Researcher: The target is a methyltransferase from Planctomycetota, possibly a single domain of it. The site spans a helix, neighbouring strands and several loops.

Target sequence: MESLSVQSVLEVGVGDGRRSLAMLHALTHKGHSTPIHYIAIDEFELGGNALSLRDFHKQLREYPAKAHLVPMAIDAGLDRVVRTYGQVDLILWSAEQPPTPAQHSALARLSKSHTVVFAQENGRWSETLPGLAAGKRAA

Starting minibinder, 74 residues: MEEEEEEEELTEEEAEEMVRILRMLMFLKSLVRGKEGVRRFFRDFGISPSDLLVILKKLARKLIRILERHERRR

A model of the two together, with the target as the first chain:
């Protein structure tokens, strides 16, 4: 496979933005992954986040990234991202609730064969493999 | 200047390690999805598809640890 690079990132749930900025710093360090498309779904102040849409957008300007902020509830935001941006290389799910089955389906539609998905649950991160999420345990 | 003034940057070593790990994760995930890549990996290294998944999870944990260390420096 030709060299893979992270050129698009989706983050669901931004919180205080500190993780987002650290990740972008690392991904664009020494010109790696530039230009990178950073897509974020968070209601921001509409959902009670102390980090406002405007302030976060200002912070993102410090990085060689094309920011696409989606200030919507998760389900609506995922639909917007699927229709507008298509598939991405990296997905970070840090919303408080884990993805529902419908949200897993949306994440699958956003994923390429190499897409890496991290989800946070109970303060711990894990990597989610779409094939394993199929849940064949009922057999 | 009203930013929250904490040194939040990853070190250059951490940033380079993150990029390396993430590219390896992406590469290995592509291999797991492609049967041709899995066969070549098995022939060259004797590594099964289930072993590849274990390796993927170990790499993901390393990346997460780098991010968590950075967040704790605050």
């Amino acid at each position: 496979m030709e060299s893979l690079s992270v050129q698009s990132v989706l983050e669901v749930g931004v919180g205080d933005g500190r993780r987002s900025l650290a990740m972008l710093h690392a991904l664009t360090h020494k010109g790696h992954s530039t230009p990178i498309h950073y897509i974020a779904i968070d209601e921001f102040e509409l959902g009670g986040n102390a980090l406002s849409l405007r302030d976060f957008h200002k912070q993102l300007r410090e990085y060689p990234a094309k920011a696409h902020l989606v200030p919507m509830a998760i389900d609506a935001g995922l639909d917007r991202v699927v229709r507008t941006y298509g598939q991405v290389d990296l997905i970070l799910w840090s919303a408080e609730q884990p993805p529902t089955p419908a949200q897993h389906s949306a994440l699958a539609r956003l994923s390429k064969s190499h897409t890496v998905v991290f989800a946070q649950e109970n303060g711990r991160w894990s990597e989610t493999l779409p094939g394993l999420a199929a849940g064949k345990r009922a057999a | 200047m009203e930013e929250e003034e904490e040194e939040e940057e990853l070190t250059e070593e951490e940033a380079e390690e993150m990029v390396r790990i993430l590219r390896m994760l992406m590469f290995l995930k592509s291999l797991v999805r492609g049967k041709e890549g899995v066969r070549r990996f098995f022939r060259d290294f004797g590594i099964s598809p289930s072993d590849l998944l274990v390796i993927l999870k170990k790499l993901a944990r390393k990346l997460i640890r780098i991010l968590e260390r950075h967040e704790r420096r605050r």

Modeller: All structures and binding outcomes here are computed predictions, with no laboratory measurement behind them. Every swap is in the binder. Each variant is compared with the parent, the best design so far, and only improvements are carried forward.

Researcher: What does M26→Q do in helix 1?

Modeller: The modelled interface deteriorates. A greasy side chain becomes polar, but neither design is placed reliably on the target, so contacts cannot explain it.

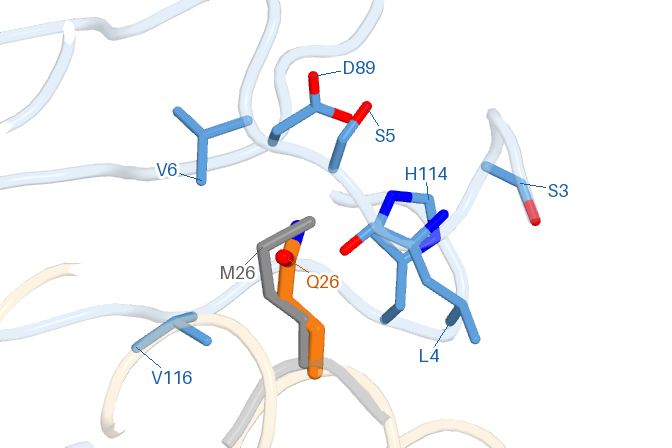
M26→Q near target L4, V6 and H114, with the old side chain gray, the new one orange and target residues blue. In every panel, a dashed line is a polar contact in that particular model; only those that persist from model to model count as bonds in the text.

Researcher: And E12→Q, earlier in that helix?

Modeller: Again the modelled interface deteriorates. A negative charge is removed, and the binder's placement remains uncertain.

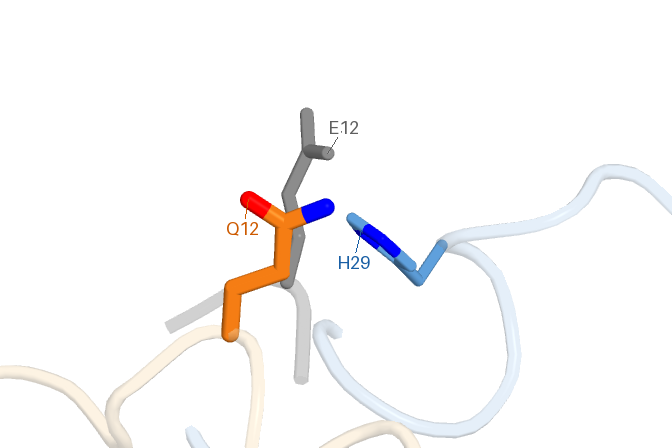
E12→Q beside target H29.

Researcher: What about reversing a loop charge with E8→R?

Modeller: That leaves the modelled interface about the same. The arginine finds no consistent partner on the target.

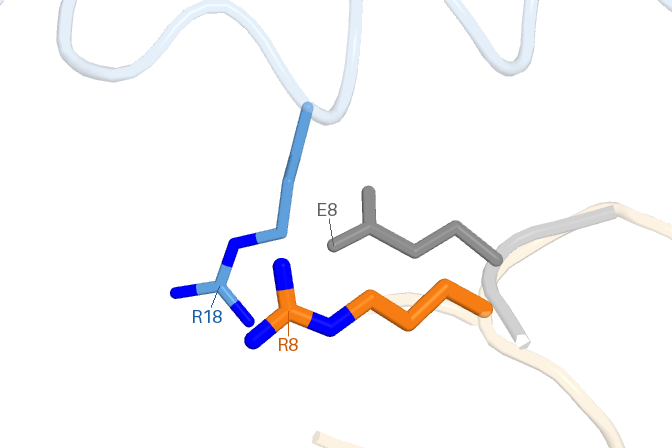
E8→R beside target R18.

Researcher: And E8→R + E12→P + V54→A?

Modeller: Together they make the modelled interface deteriorate. Proline could disturb helix 1 and alanine could loosen packing around helix 3, but there is no dependable pose to judge from.

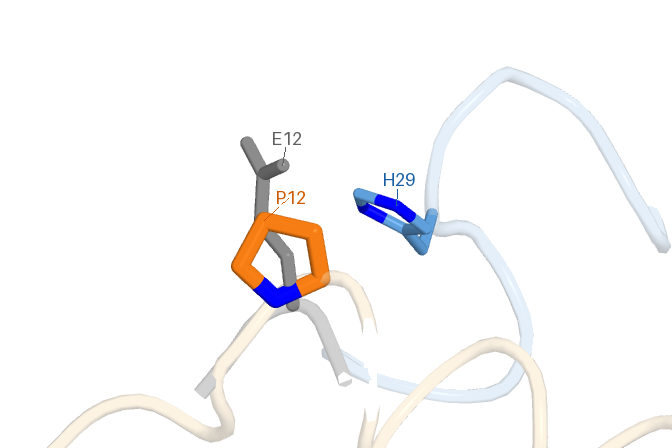
E12→P beside target H29.

Researcher: What happens with I64→A in helix 3?

Modeller: The modelled interface improves greatly, and this becomes the parent. The binder now takes a defined position, with its A64 against target W125. I infer that a small side chain lets the helix settle against that bulky ring.

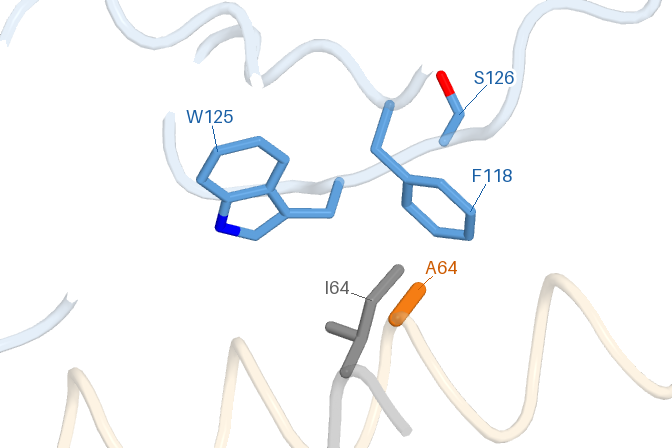
I64→A near target F118 and W125.

Researcher: From there, E16→D + M26→W + E68→Q?

Modeller: The modelled interface deteriorates sharply, and the defined pose is gone. In the parent, E16 forms a salt bridge with target K30, M26 nestles among target L4, S5, V6, D89 and H114, and E68 lies against target R124 while hydrogen bonding to the backbone of target W125. Tryptophan may be too large, but the swaps cannot be separated here.

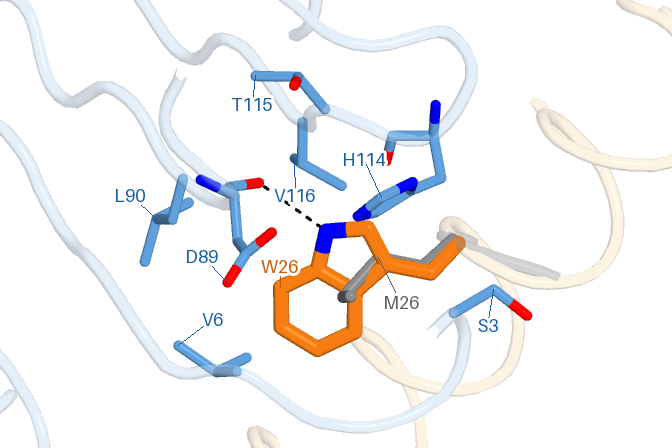
M26→W among target V6, D89 and H114.

Researcher: How does V19→K fare in helix 1?

Modeller: It brings a large deterioration in the modelled interface. Valine rests against target L27; lysine touches both A26 and L27 on the target, but probably pays for bringing a charge onto that nonpolar patch.

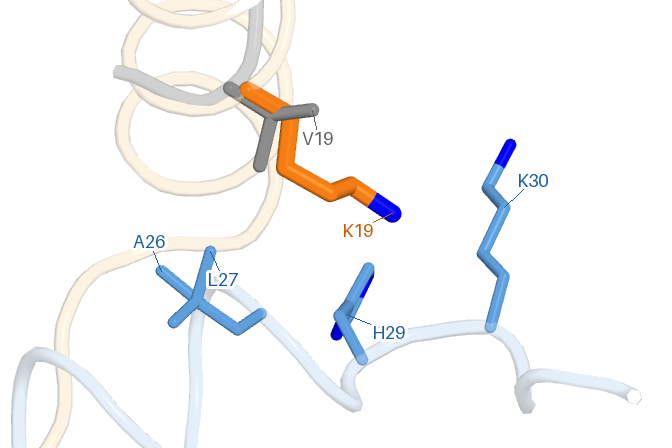
V19→K near target A26 and L27.

Researcher: And R33→A, further along?

Modeller: The modelled interface improves, so the swap is kept. Arginine leans on target S113, which alanine only grazes. Elsewhere, binder E8 gains packing and a salt bridge with target R18, and binder L22 meets target V116. Removing the long side chain may let the binder seat better.

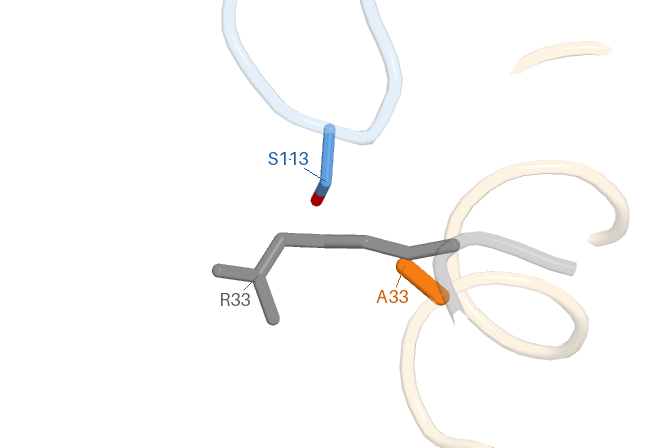
R33→A beside target S113.

Researcher: What about E6→H in the opening loop?

Modeller: The modelled interface is essentially unchanged. Neither side chain holds a lasting target contact, though binder E8 stops packing against target R18.

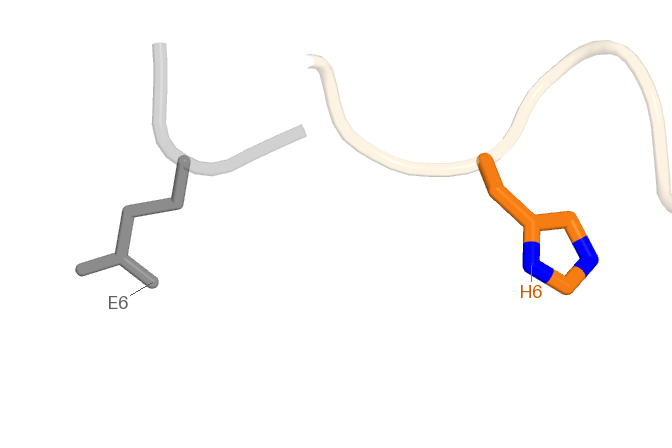
E6→H, with the old binder laid onto the new pose and no target residue close enough to draw.

Researcher: And H70→I in helix 3?

Modeller: The modelled interface holds level. Histidine contacts target R18 and A22, with a backbone hydrogen bond to the former; isoleucine lies against target R19 and A22. Binder E8 loses target R18, while new contacts with target H29 and F118 perhaps compensate.

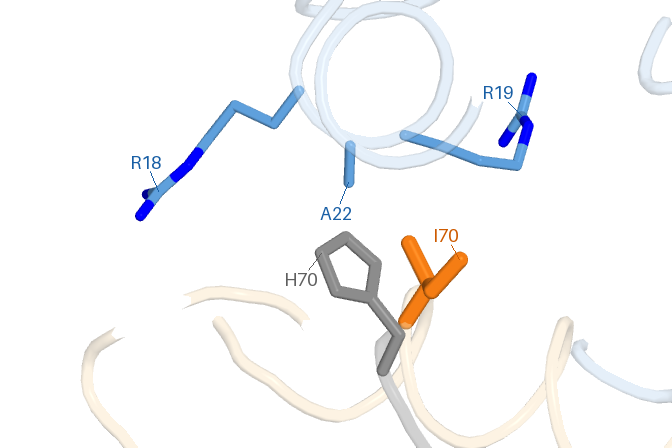
H70→I near target R18, R19 and A22.

Researcher: What does R23→Q do in helix 1?

Modeller: It makes no real difference to the modelled interface. Both side chains merely brush target L4 and S5, so the charge seems dispensable.

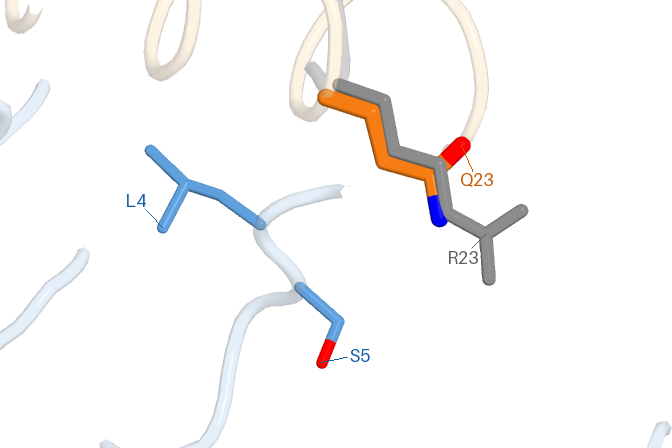
R23→Q near target L4 and S5.

Researcher: And L10→Y + A15→T + A60→G?

Modeller: The modelled interface deteriorates. Tyrosine keeps the loop's contact with target A22, and threonine adds target H29 to A26. Glycine only skims target E127, where alanine packs, and F118. Contacts with target M1, A22 and Q120 drop away elsewhere. Glycine may weaken helix 3, though its effect is not isolated.

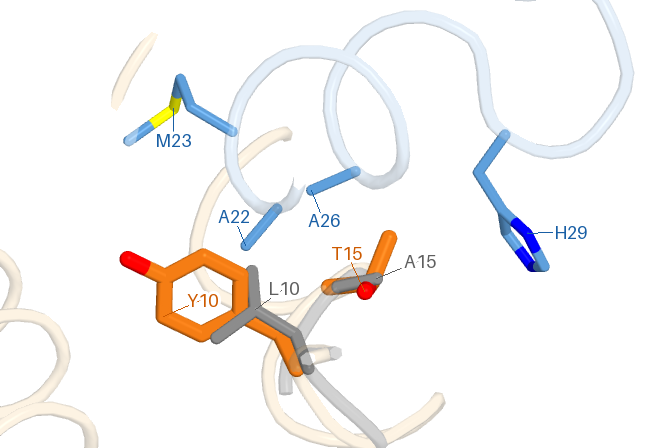
L10→Y + A15→T near target A22, A26 and H29.

Researcher: How about F27→I in helix 1?

Modeller: The modelled interface stays much as it is. Isoleucine keeps target L4 but gives up target M1, suggesting that the ring's extra reach matters little.

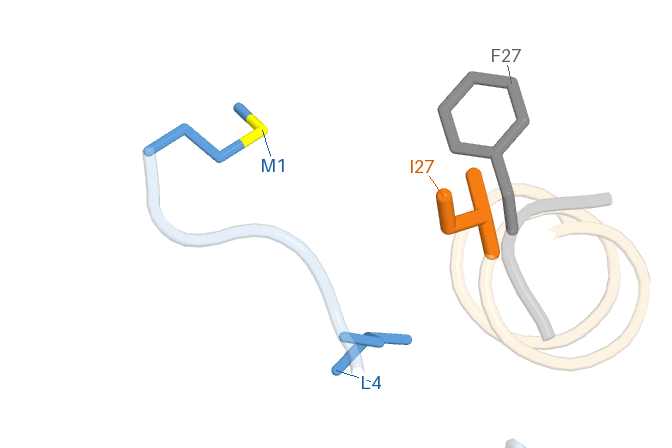
F27→I near target M1 and L4.

Researcher: And E16→D alone?

Modeller: No appreciable change in the modelled interface. The shorter acid retains the salt bridge to target K30 and adds a hydrogen bond to target H29. That points toward M26→W or E68→Q in the earlier collapse, although the parent differs.

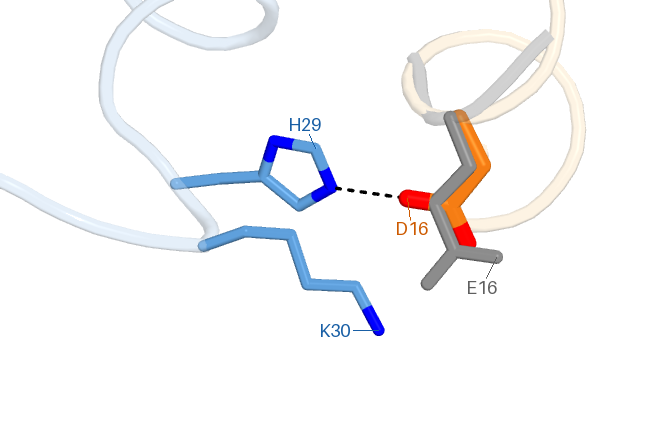
E16→D near target H29 and K30.

Researcher: What about A64→F + E68→N + E71→Y, all in helix 3?

Modeller: With these, the modelled interface deteriorates. Phenylalanine reaches target F118 as well as W125, but asparagine loses target R124 and the hydrogen bond to the W125 backbone. Binder E71 has a salt bridge to target R19 and hydrogen bonds to target Q120 and W125; tyrosine simply lies against target R18 and R19. The lost polar bonds may outweigh the added packing.

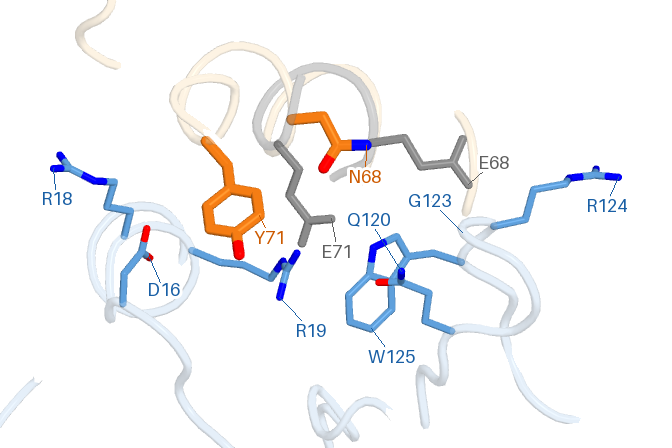
E71→Y + E68→N near target R19, R124 and W125.

Researcher: And E71→L by itself?

Modeller: The modelled interface deteriorates severely. Leucine still touches target R19 but can form neither the salt bridge nor the hydrogen bonds. This position appears to need an acid.

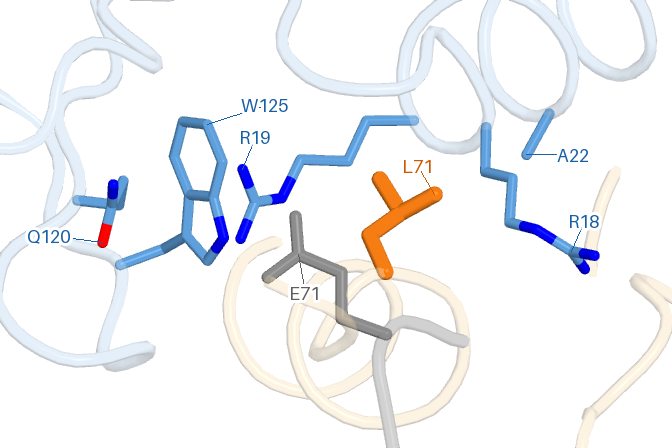
E71→L near target R19, Q120 and W125.

Researcher: What does A64→Y do?

Modeller: A steep deterioration of the modelled interface follows. Tyrosine still meets target W125, but binder E8 loses target R18 and binder L22 loses target V116, despite new helix 1 contacts elsewhere. Bulk here probably shifts the binder, consistent with the isoleucine and phenylalanine results.

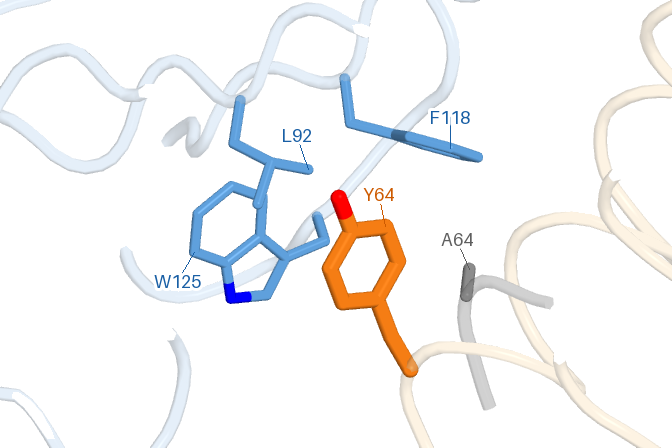
A64→Y near target L92, F118 and W125.

Researcher: And A15→Q + F27→T + E71→D?

Modeller: The modelled interface improves, and all three enter the parent. Glutamine keeps the contact with target A26. Threonine trades packing against target M1 and L4 for contact with target S3 and a hydrogen bond to the L4 backbone, while binder L31 picks up target M1. Aspartate loses target Q120 but preserves the salt bridge to target R19 and the hydrogen bond to W125. No single swap can take the credit.

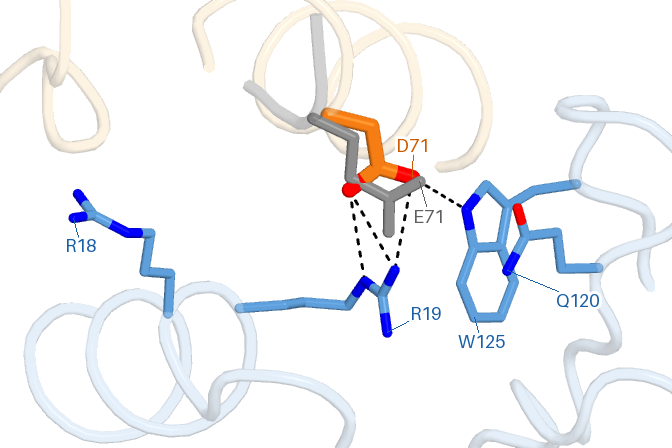
E71→D near target R19, Q120 and W125.

Researcher: How about E12→A + Q15→E + L67→D?

Modeller: The modelled interface deteriorates drastically, leaving no trustworthy pose. In the parent, E12 hardly reaches target H29, Q15 rests on target A26, and L67 lies against target W125. Putting a charge against that ring is a plausible cause, but the other swaps may contribute.

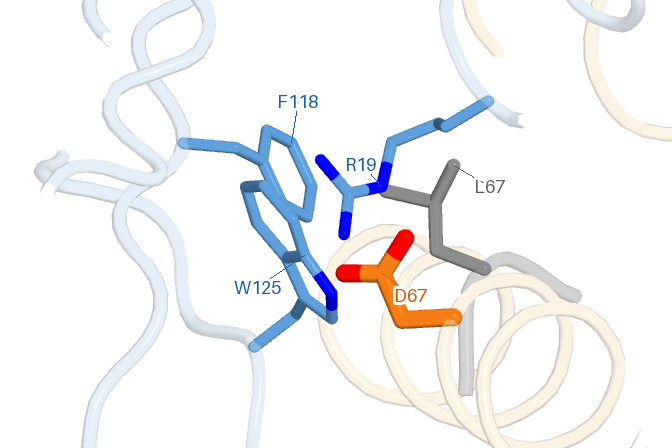
L67→D near target R19, F118 and W125, with the variant laid onto the earlier design's pose.

Researcher: Which design is best overall?

Modeller: The one carrying A15→Q + F27→T + R33→A + I64→A + E71→D. Its modelled interface is confidently placed and greatly improved over the start.

Final sequence: MEEEEEEEELTEEEQEEMVRILRMLMTLKSLVAGKEGVRRFFRDFGISPSDLLVILKKLARKLARILERHDRRR

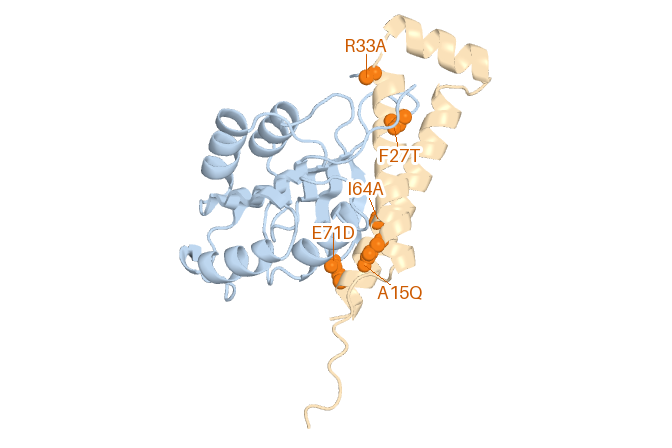
The final complex, with the target pale blue, the binder pale orange and side chains that differ from the start as orange spheres.

Researcher: So what does this target want from a binder?

Modeller: The predictions favor a close fit of helix 3 against target W125, with a small alanine at binder position 64 and probably a hydrophobic residue at 67. They favor an acid of either length at 71, facing target R19. Binder E68 seems worth keeping for its hydrogen bond to the target backbone, though it is never changed alone.

On helix 1, they favor a nonpolar residue at 19 against target L27, an acid at 16 near target K30, and alanine over arginine at 33. Methionine at 26 suits the patch around target V6 and H114, and threonine at 27 can hydrogen bond to the target backbone nearby.

They argue most clearly against bulk at binder position 64, lysine at 19 and a hydrophobic replacement at 71. Glutamine at 26 also fares poorly, while tryptophan at 26, glycine at 60 and aspartate at 67 are suspect only from combined swaps.